Reshaping a nanobody interface against ImuA

The target is the translesion DNA synthesis-associated protein ImuA from Hahella, possibly a single domain of it: MLEQAINRGQVWRGKHFSSVPIKGLDTGFPSLNQALADGGWPADGVTEIEYRSLGMGEVSLLFPALAPLSHQDQWILWVAPPYPLYAPALINGGLSLYNNLIIQPQSRRDLLWSIEESLKSSSSSAVLAWPESMRPEHVRRLQIIATQQQKPCFLFQDRQYANSPSSLRACLKMLPQGGLCVEIQKQRRGWAAAKVAINPPHPLSFLIRPPFPSAAESDAHRKIVR

The starting nanobody is: QVQLAESGGGLVQPGGSLRLSCSASGGNPIFGELGWYRQAPGKQRELVASITFILDITTNYADSVKGRFTISRDNVEKRVYLEMNNLKPEDTAVYYCNAKSPRKEYWGQGTQVTVSS

Backbone model:
């Protein structure tokens, strides 16, 4: 099965007399890899992931691709995550704890700048970010940088622009039985839209903690006895 | 190669204030933890204050400086600061900047802080 898939790809690309490397990051889900133009998540571009609610598996979906990167001498950069990273979930997903760095920008301008600088840094292997809905001109800039730096950039958004110039746009939906449907809405090189059902390798309910407590609870938590 | 440089040390009276600064040069590294350590003559180097960005953003202070010292970072630049207020003679030491990447730890050359009564 794997050997046949590789042979079919090699034969198809042989017509161009060019190298035929699979450029994408292995998603850890064979059916999803087969639906993606790069054979995995774009390794040199922007992937936009639309989610409906936090904690639906939108982050754990990436753990198989992130795990190998987390064991290198580079950071996985988490820009403006909407909740603290839950160490047991990362361990259960196979990630090293010590390679995940949090960046919390103070403004939308600082957020965009932080994503750009994160991509440009020789210290990073991947960038995950939670912008609000990002306009196509900003996505274009990030896409150019990600391609130049040959780094994956994942944008988590609760809505997307249809004409966004990213390498991949996907929308996530929960399946009734507890898996995810990954709806590929656009990808590069004219590849067709697709819907792929997957079952993450571990329960979604324990991968990411709920968001921080309310402002009042956060203040009480930070109170320092003097 | 990454090099850390401290500045802002000097002589100050008890109750006074100083602001230490640390900058990095060489490459474009991103550090997961930044801190200030100090070493008085004949004593071991001890943590004064640190800030980590690994998994969460948290600060840690030695008990002897809580409420008097504040660590901070310039989000745009590769600078970390230590604001030292209500200085005491026992704060006299060489202060060192420390920075950590995934597999490397960096130290500055130190800056002298002297609090004389």
């Amino acid at each position: 099965m794997l050997e046949q898939a590789i042979n079919r790809g090699q034969v198809w690309r042989g017509k161009h007399f060019s190298s035929v490397p699979i450029k994408g990051l292995d998603t850890g889900f064979p059916s999803l890899n087969q639906a993606l133009a790069d054979g995995g998540w774009p390794a040199d571009g922007v992937t936009e992931i639309e989610y409906r609610s936090l904690g639906m598996g939108e982050v754990s979906l990436l753990f198989p691709a992130l795990a190998p990167l987390s064991h290198q001498d580079q950071w996985i950069l988490w820009v403006a995550p909407p909740y603290p990273l839950y160490a047991p979930a990362l361990i259960n997903g196979g990630l090293s704890l010590y390679n995940n760095l949090i960046i919390q920008p103070q403004s939308r301008r600082d957020l965009l700048w932080s994503i750009e600088e994160s991509l440009k840094s020789s210290s990073s292997s991947a960038v995950l970010a939670w912008p609000e809905s990002m306009r196509p001109e900003h996505v274009r800039r990030l896409q150019i940088i990600a391609t130049q730096q040959q780094k994956p950039c994942f944008l988590f958004q609760d809505r997307q622009y249809a004409n966004s110039p990213s390498s991949l746009r996907a929308c996530l939906k929960m399946l009734p039985q507890g898996g995810l449907c990954v709806e590929i809405q656009k990808q590069r090189r004219g590849w067709a839209a697709a819907k792929v059902a997957i079952n993450p390798p571990h329960p979604l309910s324990f991968l990411i903690r709920p968001p921080f407590p309310s402002a009042a609870e956060s203040d009480a938590h930070r109170k320092i006895v003097r | 190669q990454v090099q850390l440089a401290e500045s802002g040390g000097g002589l100050v009276q008890p109750g006074g204030s100083l602001r230490l600064s640390c900058s990095a040069s060489g490459g474009n590294p991103i550090f997961g933890e930044l801190g200030w350590y100090r070493q008085a003559p004949g004593k071991q180097r001890e943590l004064v204050a640190s800030i980590t960005f690994i998994l969460d953003i948290t600060t840690n202070y030695a008990d002897s400086v809580k409420g008097r010292f504040t660590i901070s970072r310039d989000n745009v630049e590769k600078r970390v600061y230590l604001e030292m207020n209500n200085l005491k003679p026992e704060d006299t030491a060489v202060y060192y900047c420390n920075a950590k990447s995934p597999r490397k730890e960096y130290w500055g050359q130190g800056t002298q802080v002297t609090v004389s009564s």

Numbering runs sequentially along each chain, without an antibody scheme. Structures and outcomes are computed, not measured: every effect comes from comparing how predicted interfaces score.

The site combines the target's hydrophobic Trp75, Leu97, Tyr98 and Leu101 with polar loop residues such as Asp73, Ser121 and Ser123. All three binding loops, CDR1 to CDR3, touch it, and CDR2 forms backbone hydrogen bonds with a target strand at Asn100 and Ile102. Each mutant is built on and compared with the best design so far, called the reference.

Q: What does P102K do in CDR3?

A: Predicted affinity increases, and the mutant becomes the reference. Lys102 keeps proline's contacts with target Asp73, Gln74 and Trp75 and adds a hydrogen bond to Asn99. A long chain with a charged tip plausibly suits this mixed aromatic and polar patch. Framework residues Val76 and Lys78 also reach target Asp110 and Trp113, respectively.

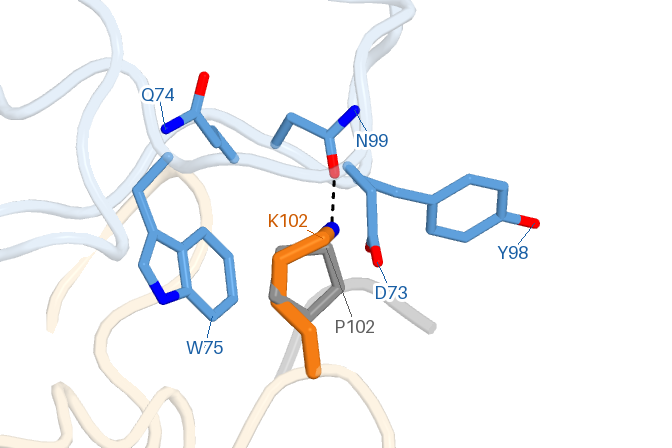
P102K beside target Asp73, Trp75 and Asn99, with the old side chain gray, the new one orange and target residues blue. In every panel, a dashed line is a polar contact in that particular model; the text goes by what most predictions agree on, which may be fewer bonds.

Q: How does I57V+K102R compare?

A: It scores below the reference and is dropped. In CDR2, Val57 still touches target Ile102 but loses Gln104. Arg102 forms a salt bridge with target Asp73 yet gives up packing against Gln74 and Trp75. Either loss could outweigh the new charge pair.

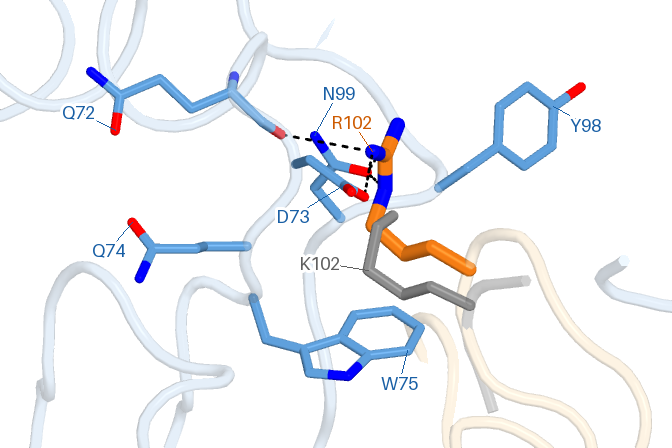
K102R near target Gln72, Asp73, Trp75 and Asn99.

Q: What follows from I30T+I54S?

A: Predicted affinity decreases sharply, so both isoleucines stay. In CDR1, Thr30 gains hydrogen bonds to target Ser121 and Ser123 but loses Leu101. In CDR2, Ser54 abandons target Trp75 and Tyr98, and neighboring Leu55 loses its backbone bond to target Asn100. Polar contacts seem a poor exchange for hydrophobic packing here.

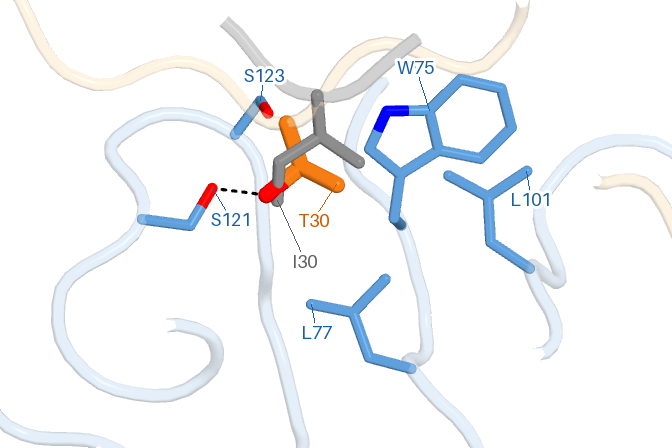
I30T among target Trp75, Leu77, Leu101 and Ser121.

Q: What about F53L+L55Y in CDR2?

A: This mutant is predicted to bind more weakly and is set aside. Leu53 loses phenylalanine's contact with target Leu101, while Tyr55 lies against target Leu85, Ala87 and Leu97. Both backbone bonds to the strand survive, suggesting a problem of side-chain fit at one or both positions.

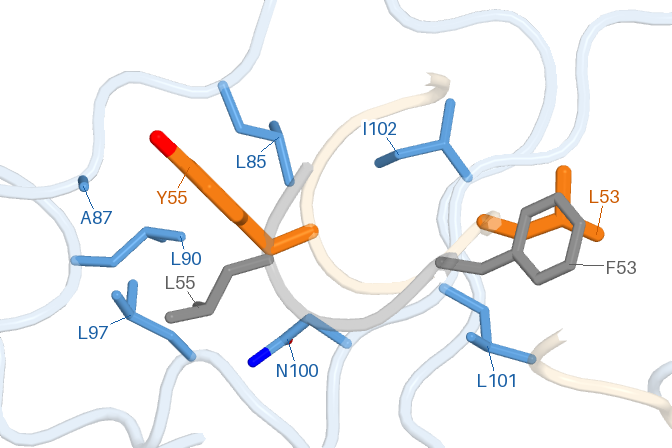
F53L+L55Y with target Leu85, Ala87, Leu97 and Leu101.

Q: How does D56E+R103Y fare?

A: It is predicted to stabilize the complex, and both replacements carry forward. In CDR3, Tyr103 trades arginine's salt bridge with target Asp73 for a hydrogen bond to that residue's backbone, and touches target Ser123. Binder Lys102 takes over the salt bridge. Position 56 only grazes the target either way, so CDR3 is the likelier source of the gain, though neither replacement is tested alone.

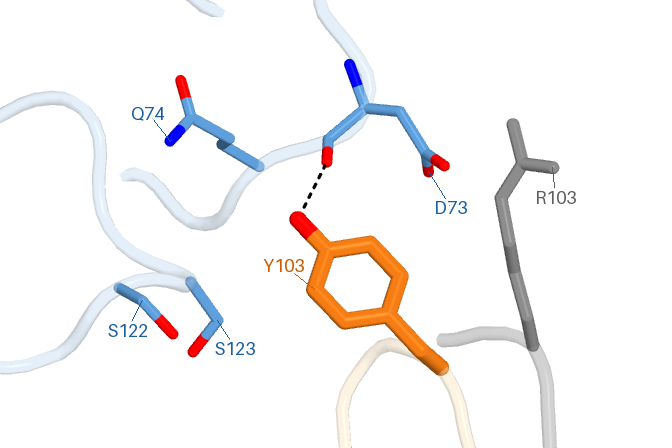
R103Y beside target Asp73 and Ser123.

Q: What is the effect of N28S+S101T?

A: Predicted affinity decreases, and the reference stands. Ser28 in CDR1 gains a backbone hydrogen bond to target Ser121, and binder position 101 remains marginal to the interface. Binder Tyr103 loses target Ser123, but these small shifts offer no clear explanation.

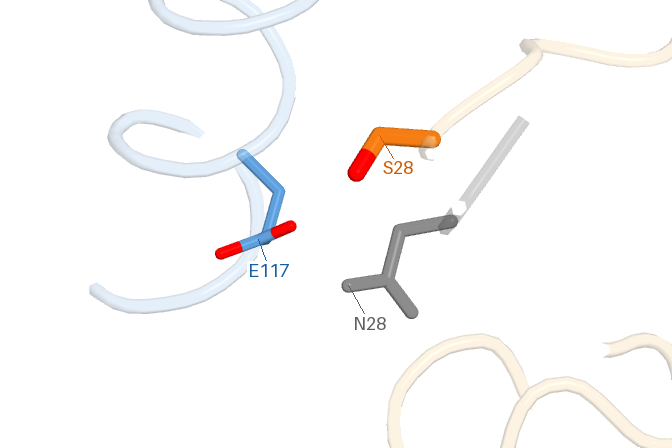
N28S near target Glu117.

Q: And L55V+K100V?

A: The pair scores below the reference and is discarded. Val55 keeps its backbone bond and its contact with target Leu97, but touches Ala87 instead of Leu85. The shorter branch may fit less well. Binder position 100 makes no consistent target contact, although an indirect effect on CDR3 is possible.

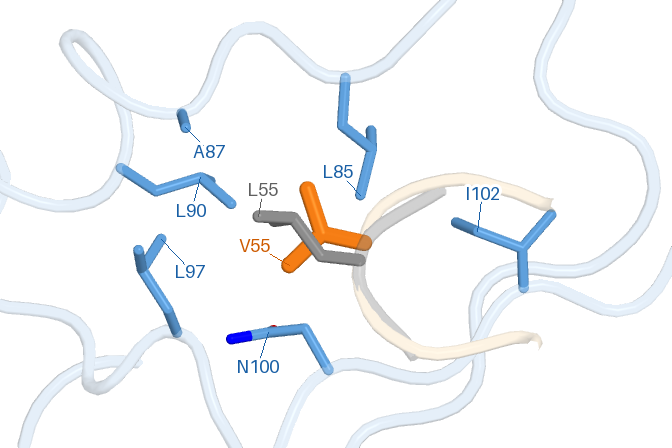
L55V with target Leu85, Ala87 and Leu97.

Q: What happens with G32A+F53I?

A: The mutant is predicted to bind more tightly and becomes the reference. Where glycine hardly made contact, Ala32 in CDR1 rests against target Trp75 and Leu101. Ile53 preserves phenylalanine's contacts, and target Leu101 now meets binder Ile54 while losing binder Ile30. The added methyl may fill a small gap, though its contribution is not isolated.

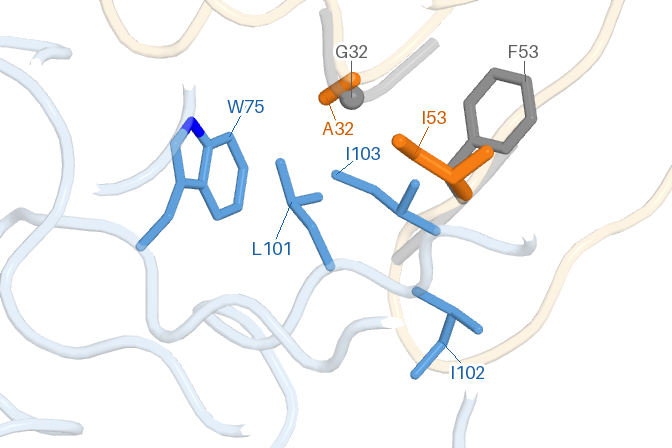
G32A+F53I beside target Trp75, Leu101 and Ile102.

Q: How does A32S+L55I compare?

A: It scores far below the reference and is dropped. Ser32 touches the same target residues as alanine, but brings a hydroxyl onto a hydrophobic surface, where shedding water may be costly. Ile55, like valine earlier, loses target Leu85. Both could contribute.

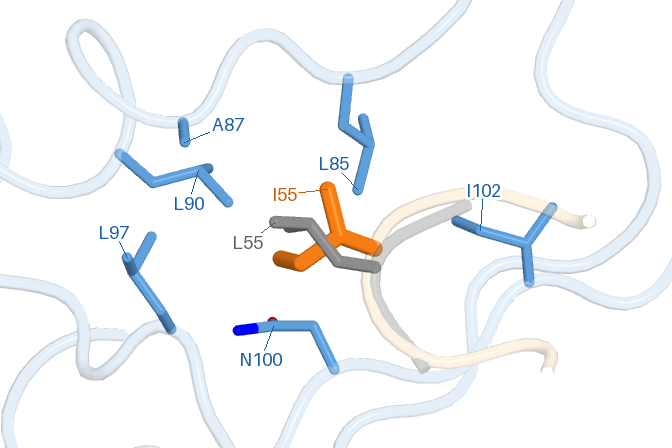
L55I near target Leu85, Leu97 and Asn100.

Q: What does I57F+K102Y do?

A: It is predicted to destabilize the complex greatly, so neither replacement stays. The mutant cannot be placed reliably, leaving its contacts unknown. Tyrosine cannot supply lysine's salt bridge to target Asp73, and phenylalanine might crowd target Ile102 and Gln104, but these are conjectural causes.

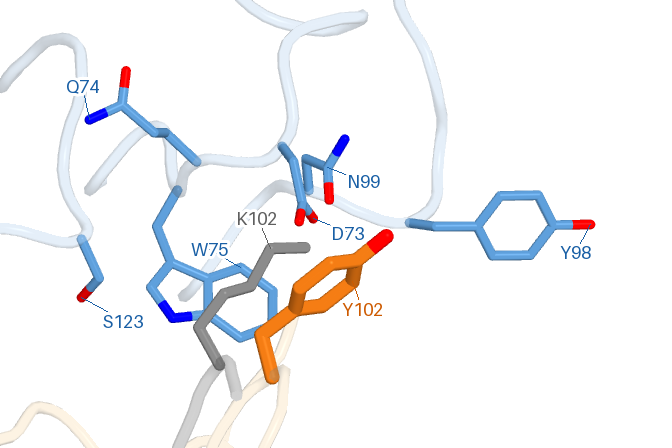
K102Y laid onto the reference pose, near target Asp73, Trp75 and Asn99.

Q: What comes of I30Y+K102H?

A: Predicted affinity decreases steeply, and the reference holds. Tyr30 reaches further than isoleucine, adding target Ile103, Glu117 and Ser118. However, binder Ala32 and Ile54 both lose target Leu101, Ile54 also loses target Trp75, and His102 lacks the salt bridge. The new contacts may come at the expense of more valuable ones.

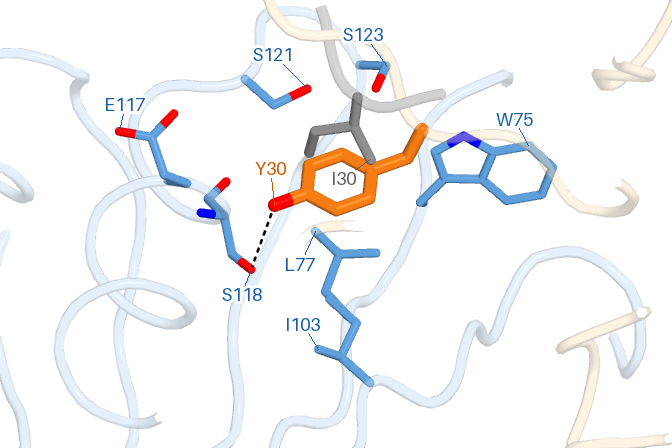
I30Y among target Leu77, Ile103, Glu117 and Ser118.

Q: What about K102S alone?

A: This mutant is predicted to bind much more weakly, so lysine stays. Serine keeps only target Trp75, losing the Asp73 salt bridge, the Asn99 hydrogen bond and the remaining packing. Binder Tyr103 also loses its hydrogen bond. This single replacement shows that position 102 matters to the prediction, probably through both reach and charge.

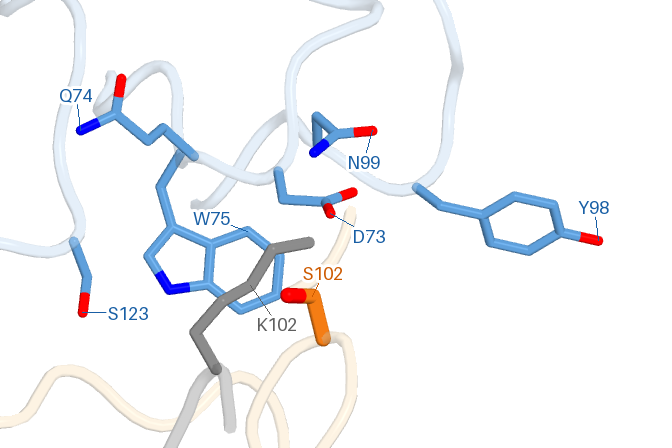
K102S with target Asp73, Trp75 and Asn99.

Q: How does I53F+I54V fare?

A: It scores about level with the reference, which is retained. Phe53 makes the same contacts as isoleucine. Val54 keeps target Trp75 and Tyr98, although it and binder Ala32 lose target Leu101. The larger residue may offset its smaller neighbor, or both replacements may simply be tolerated.

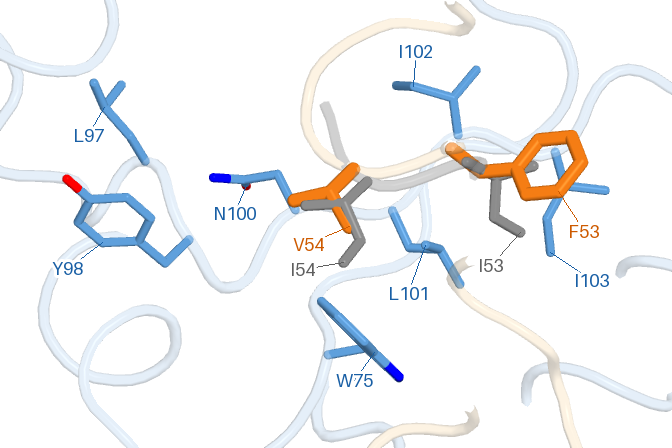
I53F+I54V beside target Trp75, Tyr98 and Leu101.

Q: What is the effect of N28I+I54L?

A: Predicted affinity decreases greatly, and the pair is discarded. No dependable pose emerges to explain why. Isoleucine cannot reproduce the side-chain hydrogen bond from binder Asn28 to target Glu117, and leucine's different branching might fit poorly against target Trp75.

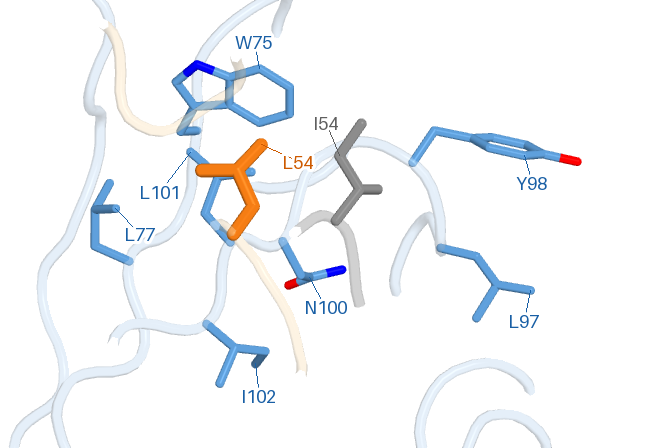
I54L laid onto the reference pose, near target Trp75, Tyr98 and Leu101.

Q: What happens with I53F+K102P?

A: It scores far below the reference and is not kept. Its binding geometry is uncertain. Since Phe53 is tolerated elsewhere, losing Lys102 is the likelier cause. Both residues occur in the starting nanobody, however, so the surrounding sequence may matter too.

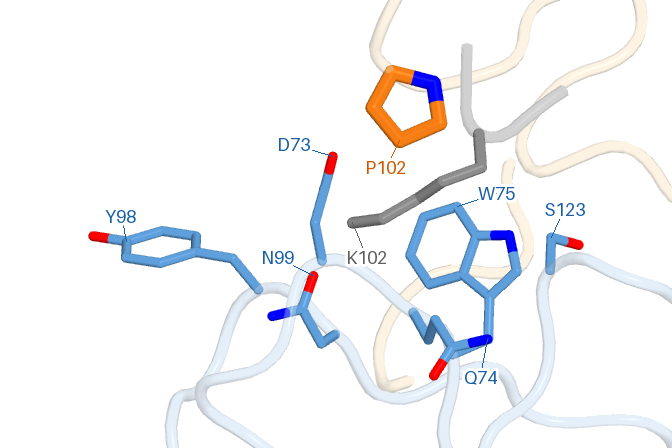
K102P laid onto the reference pose, near target Asp73, Trp75 and Asn99.

The best design carries G32A+F53I+D56E+P102K+R103Y, scores far above the start and has a confidently predicted interface: QVQLAESGGGLVQPGGSLRLSCSASGGNPIFAELGWYRQAPGKQRELVASITIILEITTNYADSVKGRFTISRDNVEKRVYLEMNNLKPEDTAVYYCNAKSKYKEYWGQGTQVTVSS

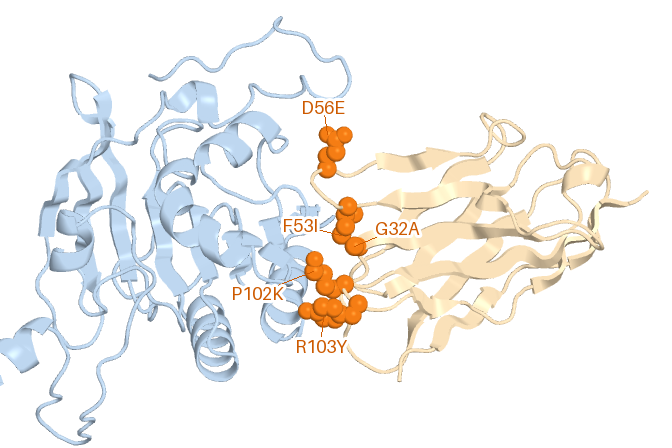
The final complex, with the target pale blue, the binder pale orange and side chains that differ from the start as orange spheres.

Against this target, the predictions favor close hydrophobic packing beside a charged anchor. The anchor is binder Lys102, which spans target Asp73, Trp75 and Asn99, with binder Tyr103 alongside. The packing comes from Ile30 and a small, nonpolar Ala32 in CDR1, together with Ile53, Ile54, Leu55 and Ile57 in CDR2, whose backbone pairs with the target strand. Phe53 with Val54 serves about equally well. At the edges, the favored design keeps Asn28 bonded to target Glu117 and framework Val76 against target Asp110 and Trp113.

The predictions most clearly disfavor giving up the binder's Lys102. Less certainly, because the evidence comes from paired replacements, they disfavor small polar side chains at binder positions 30, 32 and 54, aromatic rings at 30, 55 and 57, and valine or isoleucine in place of Leu55.